Substitutions in a nanobody against a Bacteroidota rhodanese domain-containing protein

The target was a rhodanese domain-containing protein from Bacteroidota: MKTRFRFLLCLLSFPVLNSYSQESLSAEGFYFKMREKPACYVIDVRDSASFAGLFFKQSVWLPSKEKLLTFTDSADRDVPVFVYCAEGIRSISAMKILIDKGFKEIYNLKKGINQWPQQWKDSENLMNKIPD

The starting nanobody, numbered sequentially along its chain, was: QVKLQESGGGLVQPGGSLRLSCASSVPLFRIPEMGWYRQAPGKQRELVAGITNYGSTNYADSVKGRFTISRDDAKNTVFLQMNSLTTEDTAVYYCNANLVGRGKEYDYWGQGTQVTVSS

Computed backbone of the complex, before any changes:
């Protein structure tokens, strides 16, 4: 049991399903995954100070690598992270930084927020713009 | 443009407490750094306490253990709880929002609120 089943026991003691995910998701995948993971960080890594466009209501705006690194110094690495930018390219770089810092569950929005489907623009978790 | 509205200043005895509020026109999650500064007559404006849009805080050494910065995201409001006040805490207190993006930095300031500590 211990010699052979220590192997199996270790594998059974660490459910693969929960702890380690690093993927770029479609808009649909991102939308539903966020609903599955309500206790999460949502991070906007766009580098412009635009408040006129679409953003996730609870997203923390981290406009530079320096701001992202400072966030990683204090954030809980066991909390899932949803990261996005305008087109899904800058956020891939942000995801790599999060991986290097030991974050276990990271989801990137493939193609970014600029391609967010029209049917979900009015969902409760989004703001279309900030009032003047 | 970020608009900031301070309140809660006033006259208080040494050893007393005050709570300052700063209401923001913009969701706090969207402001990378907010903070409280103060300026006493004849002195330079100095940082008192800061808070990031993910909740990390910092304090000037002169206020550590006496002052607490906090926020209420639903109300878009940052607070400064000031305890064990002394006459050296007398100043105009200013709320600040600092938006630092690549290539641009913007500071937004409130109008200030007077805190006077005297017997």

All structures and binding outcomes here were computed, not measured in an assay.

Round 1 made F29S/R30I in the binder's CDR1. F29 had rested against target Q58 and V60 and shared a backbone hydrogen bond with W61. R30 had lain against target F51, F55 and W61, with a salt bridge to D44 and a hydrogen bond to S59. Predicted binding strength was lower than for the starting design, which remained the baseline. The variant could not be placed reliably. Losing the arginine's interactions was a plausible cause, but the two substitutions could not be separated.

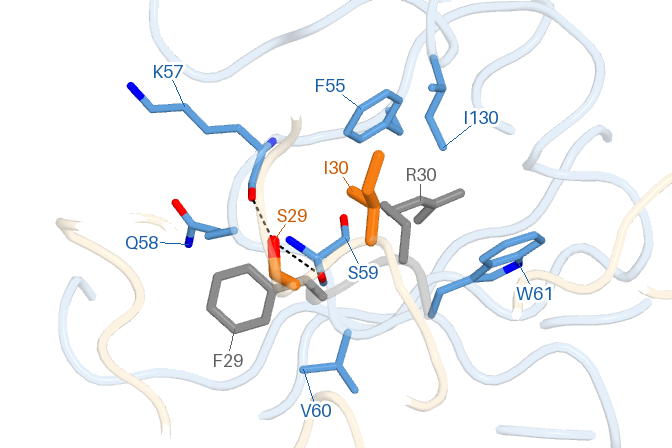
F29S/R30I near target F55, Q58, S59, V60 and W61, with old side chains gray, new ones orange and target residues blue. Only one of the repeated predictions is pictured each time, with dashes for its possible hydrogen bonds; the text follows the consensus of the predictions, so the two can differ.

Round 2 tried F29L alone, at the position touching target Q58 and V60. Introducing it increased the computed affinity, and it entered the baseline. Leucine kept both contacts and the backbone bond to target W61, so the contacts did not explain the gain.

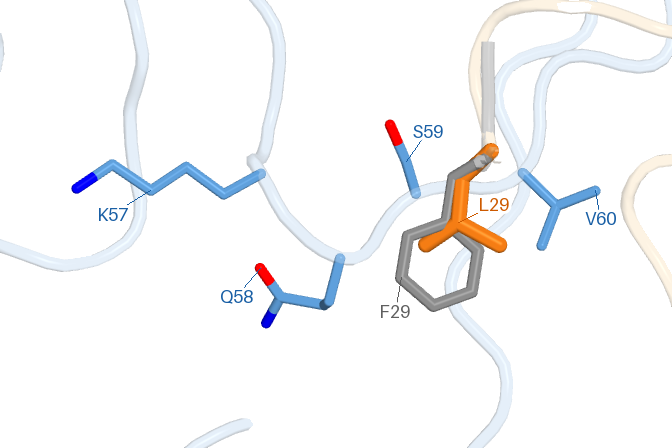
F29L beside target Q58, S59 and V60.

Round 3 made G101Y in CDR3, where the glycine had only grazed target D47. The tyrosine lowered the predicted affinity and was dropped. It reached target A49, and binder V100 met target P63, but binder R102 lost its packing against target D47. The bulky ring may have shifted the loop unfavorably.

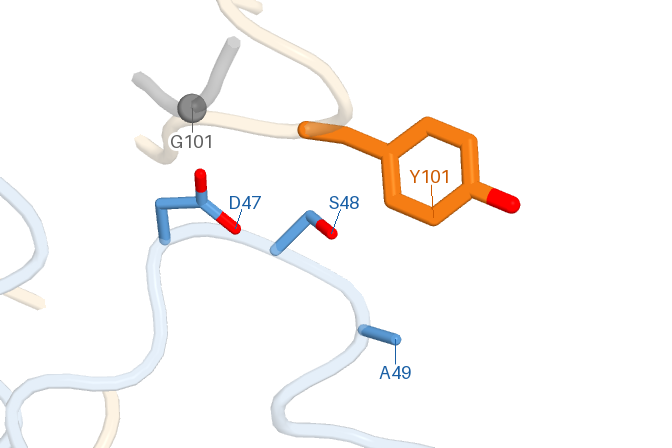
G101Y beside target D47, S48 and A49.

Round 4 made Y54R in CDR2, replacing a ring that sat against target L62, T70 and F71. The modelled interaction was greatly weakened, and no dependable binding orientation emerged. This mostly nonpolar patch probably could not repay the cost of stripping water from a charged side chain.

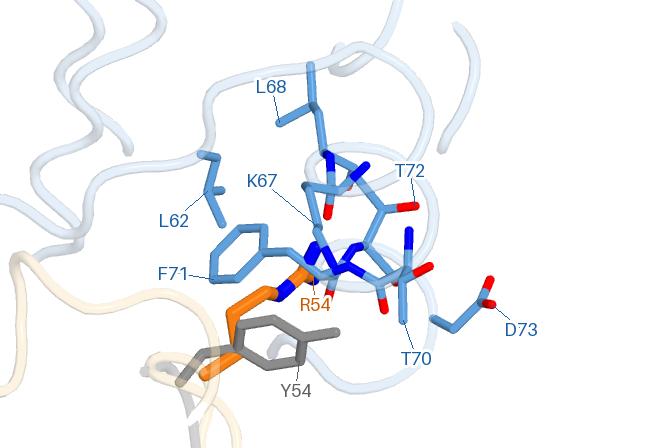
Y54R overlaid on the earlier design's pose, near target L62, T70 and F71.

Round 5 replaced the same tyrosine with leucine, Y54L. Predicted binding strength was about level with the baseline, which kept its tyrosine. Leucine touched target L62, T70 and F71 as before, while binder P27 moved from target I130 to M127 and binder N53 lost its packing against target V60. The patch apparently needed a hydrophobic partner, though not necessarily an aromatic one.

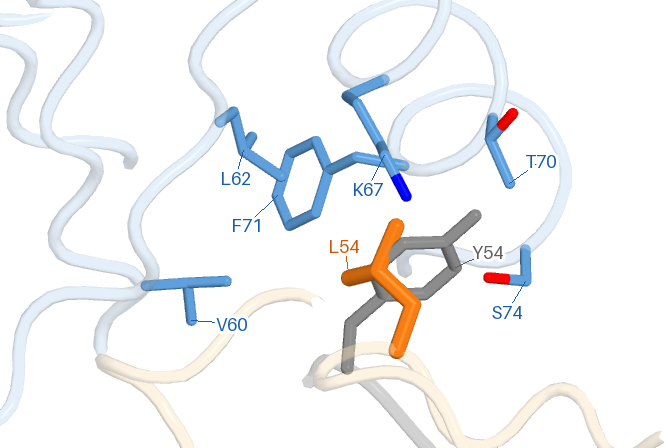
Y54L near target V60, L62, T70 and F71.

Round 6 made E33S in CDR1, where the glutamate had formed a salt bridge with target K67. Introducing serine sharply decreased the computed affinity and left the binder's placement uncertain. A short, neutral side chain cannot make that charge pair, on which this baseline seemed to depend.

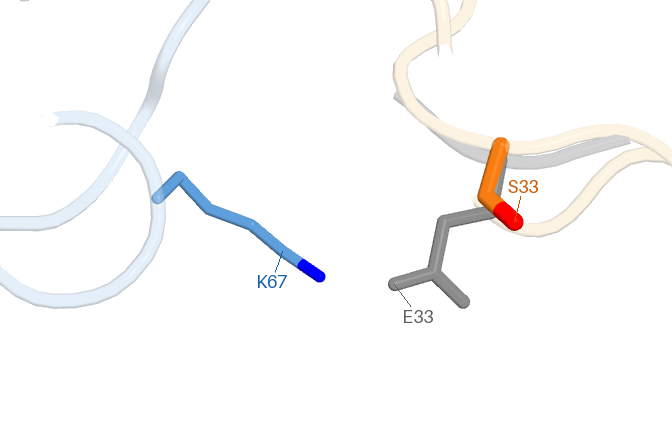
E33S overlaid on the earlier design's pose, with target K67.

Round 7 made P27K, changing a CDR1 proline that leaned on target I130. Lysine lowered the expected affinity by a wide margin, and there was no trustworthy complex to inspect. Proline restricts the backbone and offers a small nonpolar surface, so either loop shape or packing could have suffered.

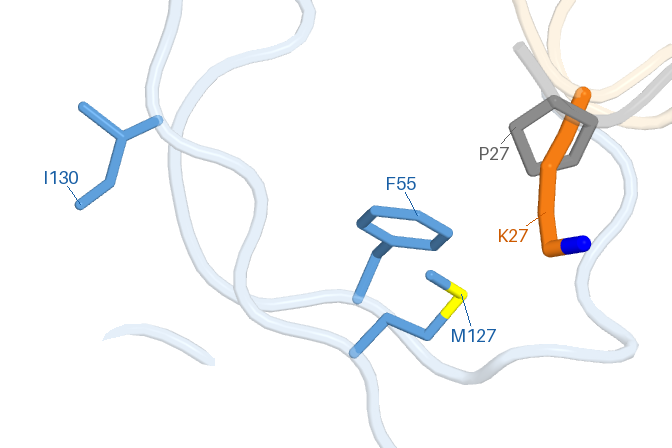
P27K near target F55, M127 and I130.

Round 8 combined E33D/Y54L, altering both the partner of target K67 and the ring on target L62, T70 and F71. The predicted interaction was roughly preserved, and neither substitution was adopted. Aspartate kept the salt bridge and leucine covered the same patch. Binder P27 traded target I130 for F55 and M127, and binder R102 lost a backbone hydrogen bond to target D47. Set beside E33S, this suggested that charge mattered more than length at position 33.

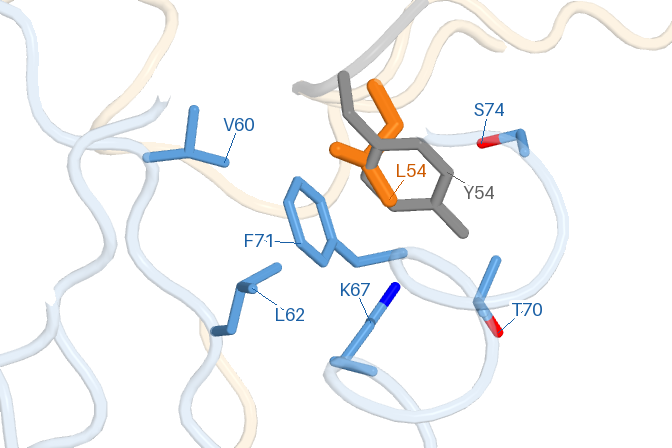
Y54L near target L62, K67, T70 and F71.

Round 9 made P32F/N53W. P32, in CDR1, had contacted target W61 and P63, while N53, in CDR2, had touched target V60 and hydrogen-bonded to the W61 backbone. Computed binding strength was far below the baseline, with no convincing arrangement of the two chains. The large rings may have crowded the interface, or the asparagine's bond may have been missed.

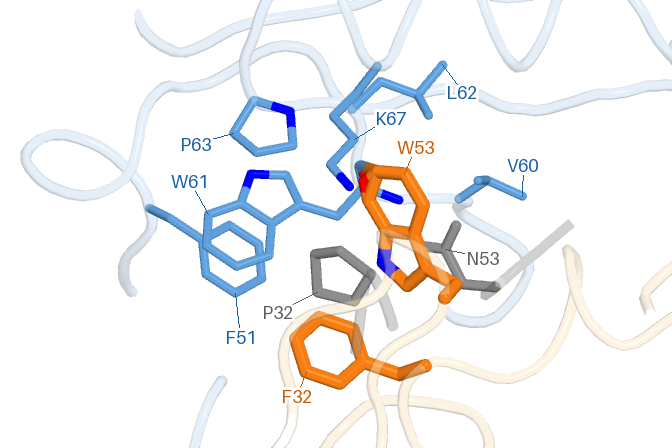
P32F/N53W near target V60, W61, L62 and P63.

Round 10 changed that asparagine alone, with N53I, next to target V60 and W61. Introducing isoleucine greatly decreased the predicted affinity. Its contacts could not be read reliably, but a hydrocarbon side chain cannot replace an amide's hydrogen bond to the target backbone, which was the likely problem.

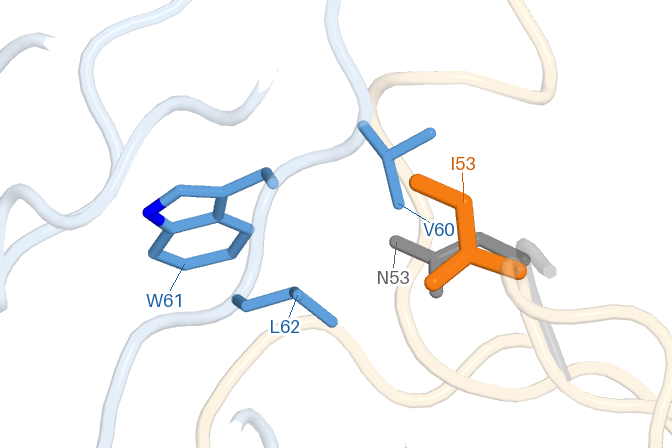
N53I overlaid on the earlier design's pose, beside target V60, W61 and L62.

Round 11 made G101S at the glycine that brushed target D47. Serine raised the modelled affinity and joined F29L in the baseline. It hydrogen-bonded to the backbone of target A49, and binder Y54 gained contact with target V60. Binder R102 lost its packing on target D47, just as with G101Y, so that loss did not distinguish the two. A small hydroxyl-bearing side chain probably suited this target loop better than a large ring.

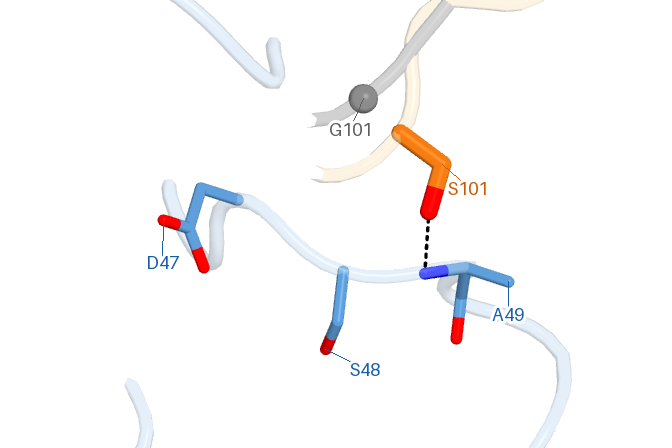
G101S beside target D47, S48 and A49.

Round 12 made P32Q/V100E. The proline had sat against target W61 and P63, and the CDR3 valine had only skimmed target D47, W61, P63 and K67. The predicted interaction was strengthened, and both substitutions were carried forward. Both new side chains lay against target P63 and K67, with the glutamine hydrogen-bonded to the target's W61 backbone and the glutamate to its S64. Meanwhile, binder E33 lost its salt bridge to target K67, binder Y54 its hydrogen bond to the target T70 backbone, and binder L99 its packing on target W61. The new polar contacts apparently outweighed these losses, though neither substitution could be credited alone.

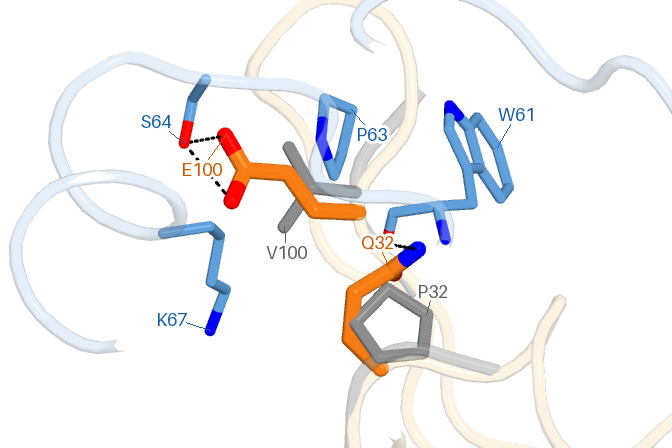
P32Q/V100E near target W61, P63, S64 and K67.

Round 13 made N53V, where the asparagine still touched target V60 and bonded to the W61 backbone. Predicted binding strength was much lower than for the baseline. Valine kept the packing but lacked the hydrogen bond. Binder P27 gained contact with target F55, and binder Y54 bonded to the target K67 backbone, without making up the difference. Together with N53I, this pointed to the amide's hydrogen bond as the important feature.

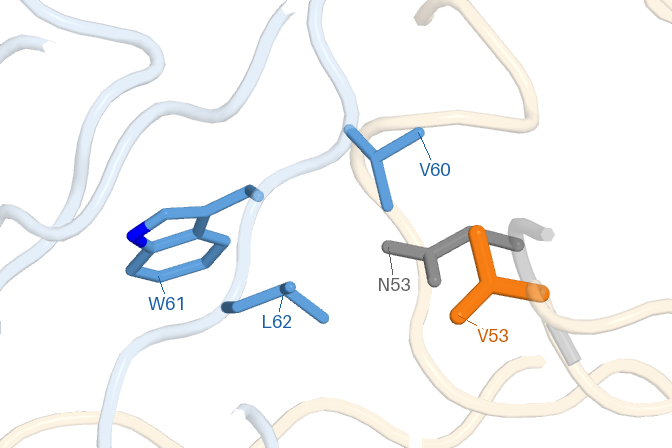
N53V beside target V60, W61 and L62.

Round 14 made R30V/Y54S. The arginine had paired with target D44 and bonded to S59 amid F51, F55 and W61, and the tyrosine had covered target V60, L62 and F71. Introducing the pair decreased the computed affinity severely, and the binder had no well-defined position. Shortening both side chains probably stripped packing from both sites and removed the charge pair, though each one's share was unknown.

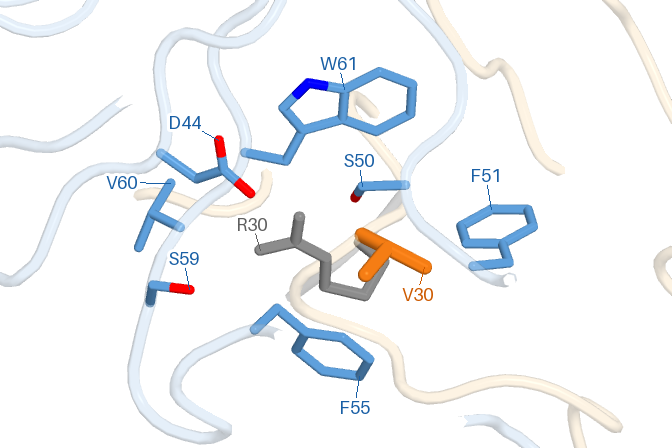
R30V overlaid on the earlier design's pose, near target D44, F51, F55, S59 and W61.

Round 15 made R102Q in CDR3, where the arginine had touched target S48 and shared a backbone hydrogen bond with D47. Glutamine kept the expected affinity about the same, and the baseline retained arginine. Both contacts persisted, suggesting that the main chain mattered more here than the positive charge.

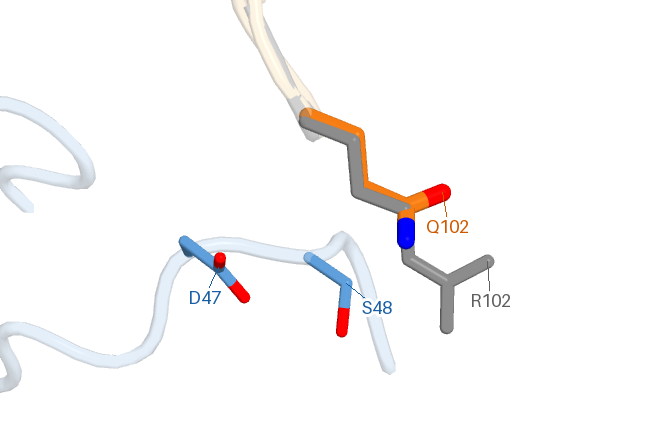
R102Q beside target D47 and S48.

Round 16 made Y54F/L99V. The tyrosine had rested on target V60, L62 and F71, while the CDR3 leucine had scarcely reached target W61. The modelled interaction was strengthened, and the pair entered the baseline. Phenylalanine lay against target L62, T70 and F71, valine met target W61, and binder E100 went from packing against target K67 to forming a salt bridge with it. A closer nonpolar fit and the new charge pair may both have helped, but neither substitution was tested alone.

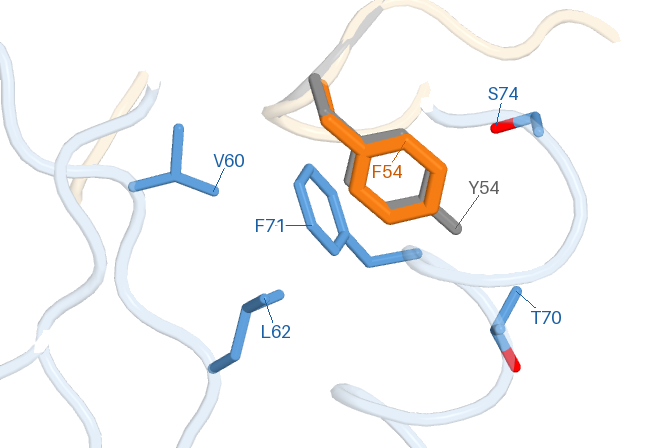
Y54F near target V60, L62, T70 and F71.

The best design overall carried F29L/P32Q/Y54F/L99V/V100E/G101S. It was predicted to bind far better than the starting nanobody, with moderate confidence in its modelled interface.

Its sequence was: QVKLQESGGGLVQPGGSLRLSCASSVPLLRIQEMGWYRQAPGKQRELVAGITNFGSTNYADSVKGRFTISRDDAKNTVFLQMNSLTTEDTAVYYCNANVESRGKEYDYWGQGTQVTVSS

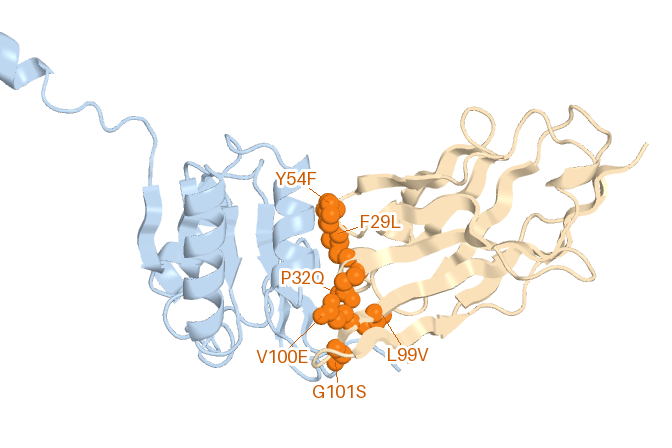
The whole final complex, with the target pale blue, the binder pale orange and side chains that differ from the start as orange spheres.

The predictions favored a binder anchored along the target strand from V60 to L62. The backbone of target W61 made hydrogen bonds with the main chain of binder L29 and with the amides of Q32 and N53. Leucine was preferred to phenylalanine at binder position 29. Nearby, binder R30 paired with target D44 among aromatic residues, although it was never changed alone, and binder P27 rested on target I130. Binder position 54 needed a hydrophobic side chain against target L62, T70 and F71, with tyrosine, leucine and phenylalanine all accommodated.

Target K67 appeared to want an acidic partner, supplied first by binder position 33 and finally by E100 and E105. Elsewhere in CDR3, the favored design placed V99 against target W61 and a small polar S101 at the target A49 backbone, while position 102 accepted arginine or glutamine. The predictions argued against giving the binder lysine at 27, hydrophobic side chains at 53, arginine at 54 or a bulky ring at 101. They also disfavored both variants lacking R30, and removal of the acid at 33 while it was the partner of target K67.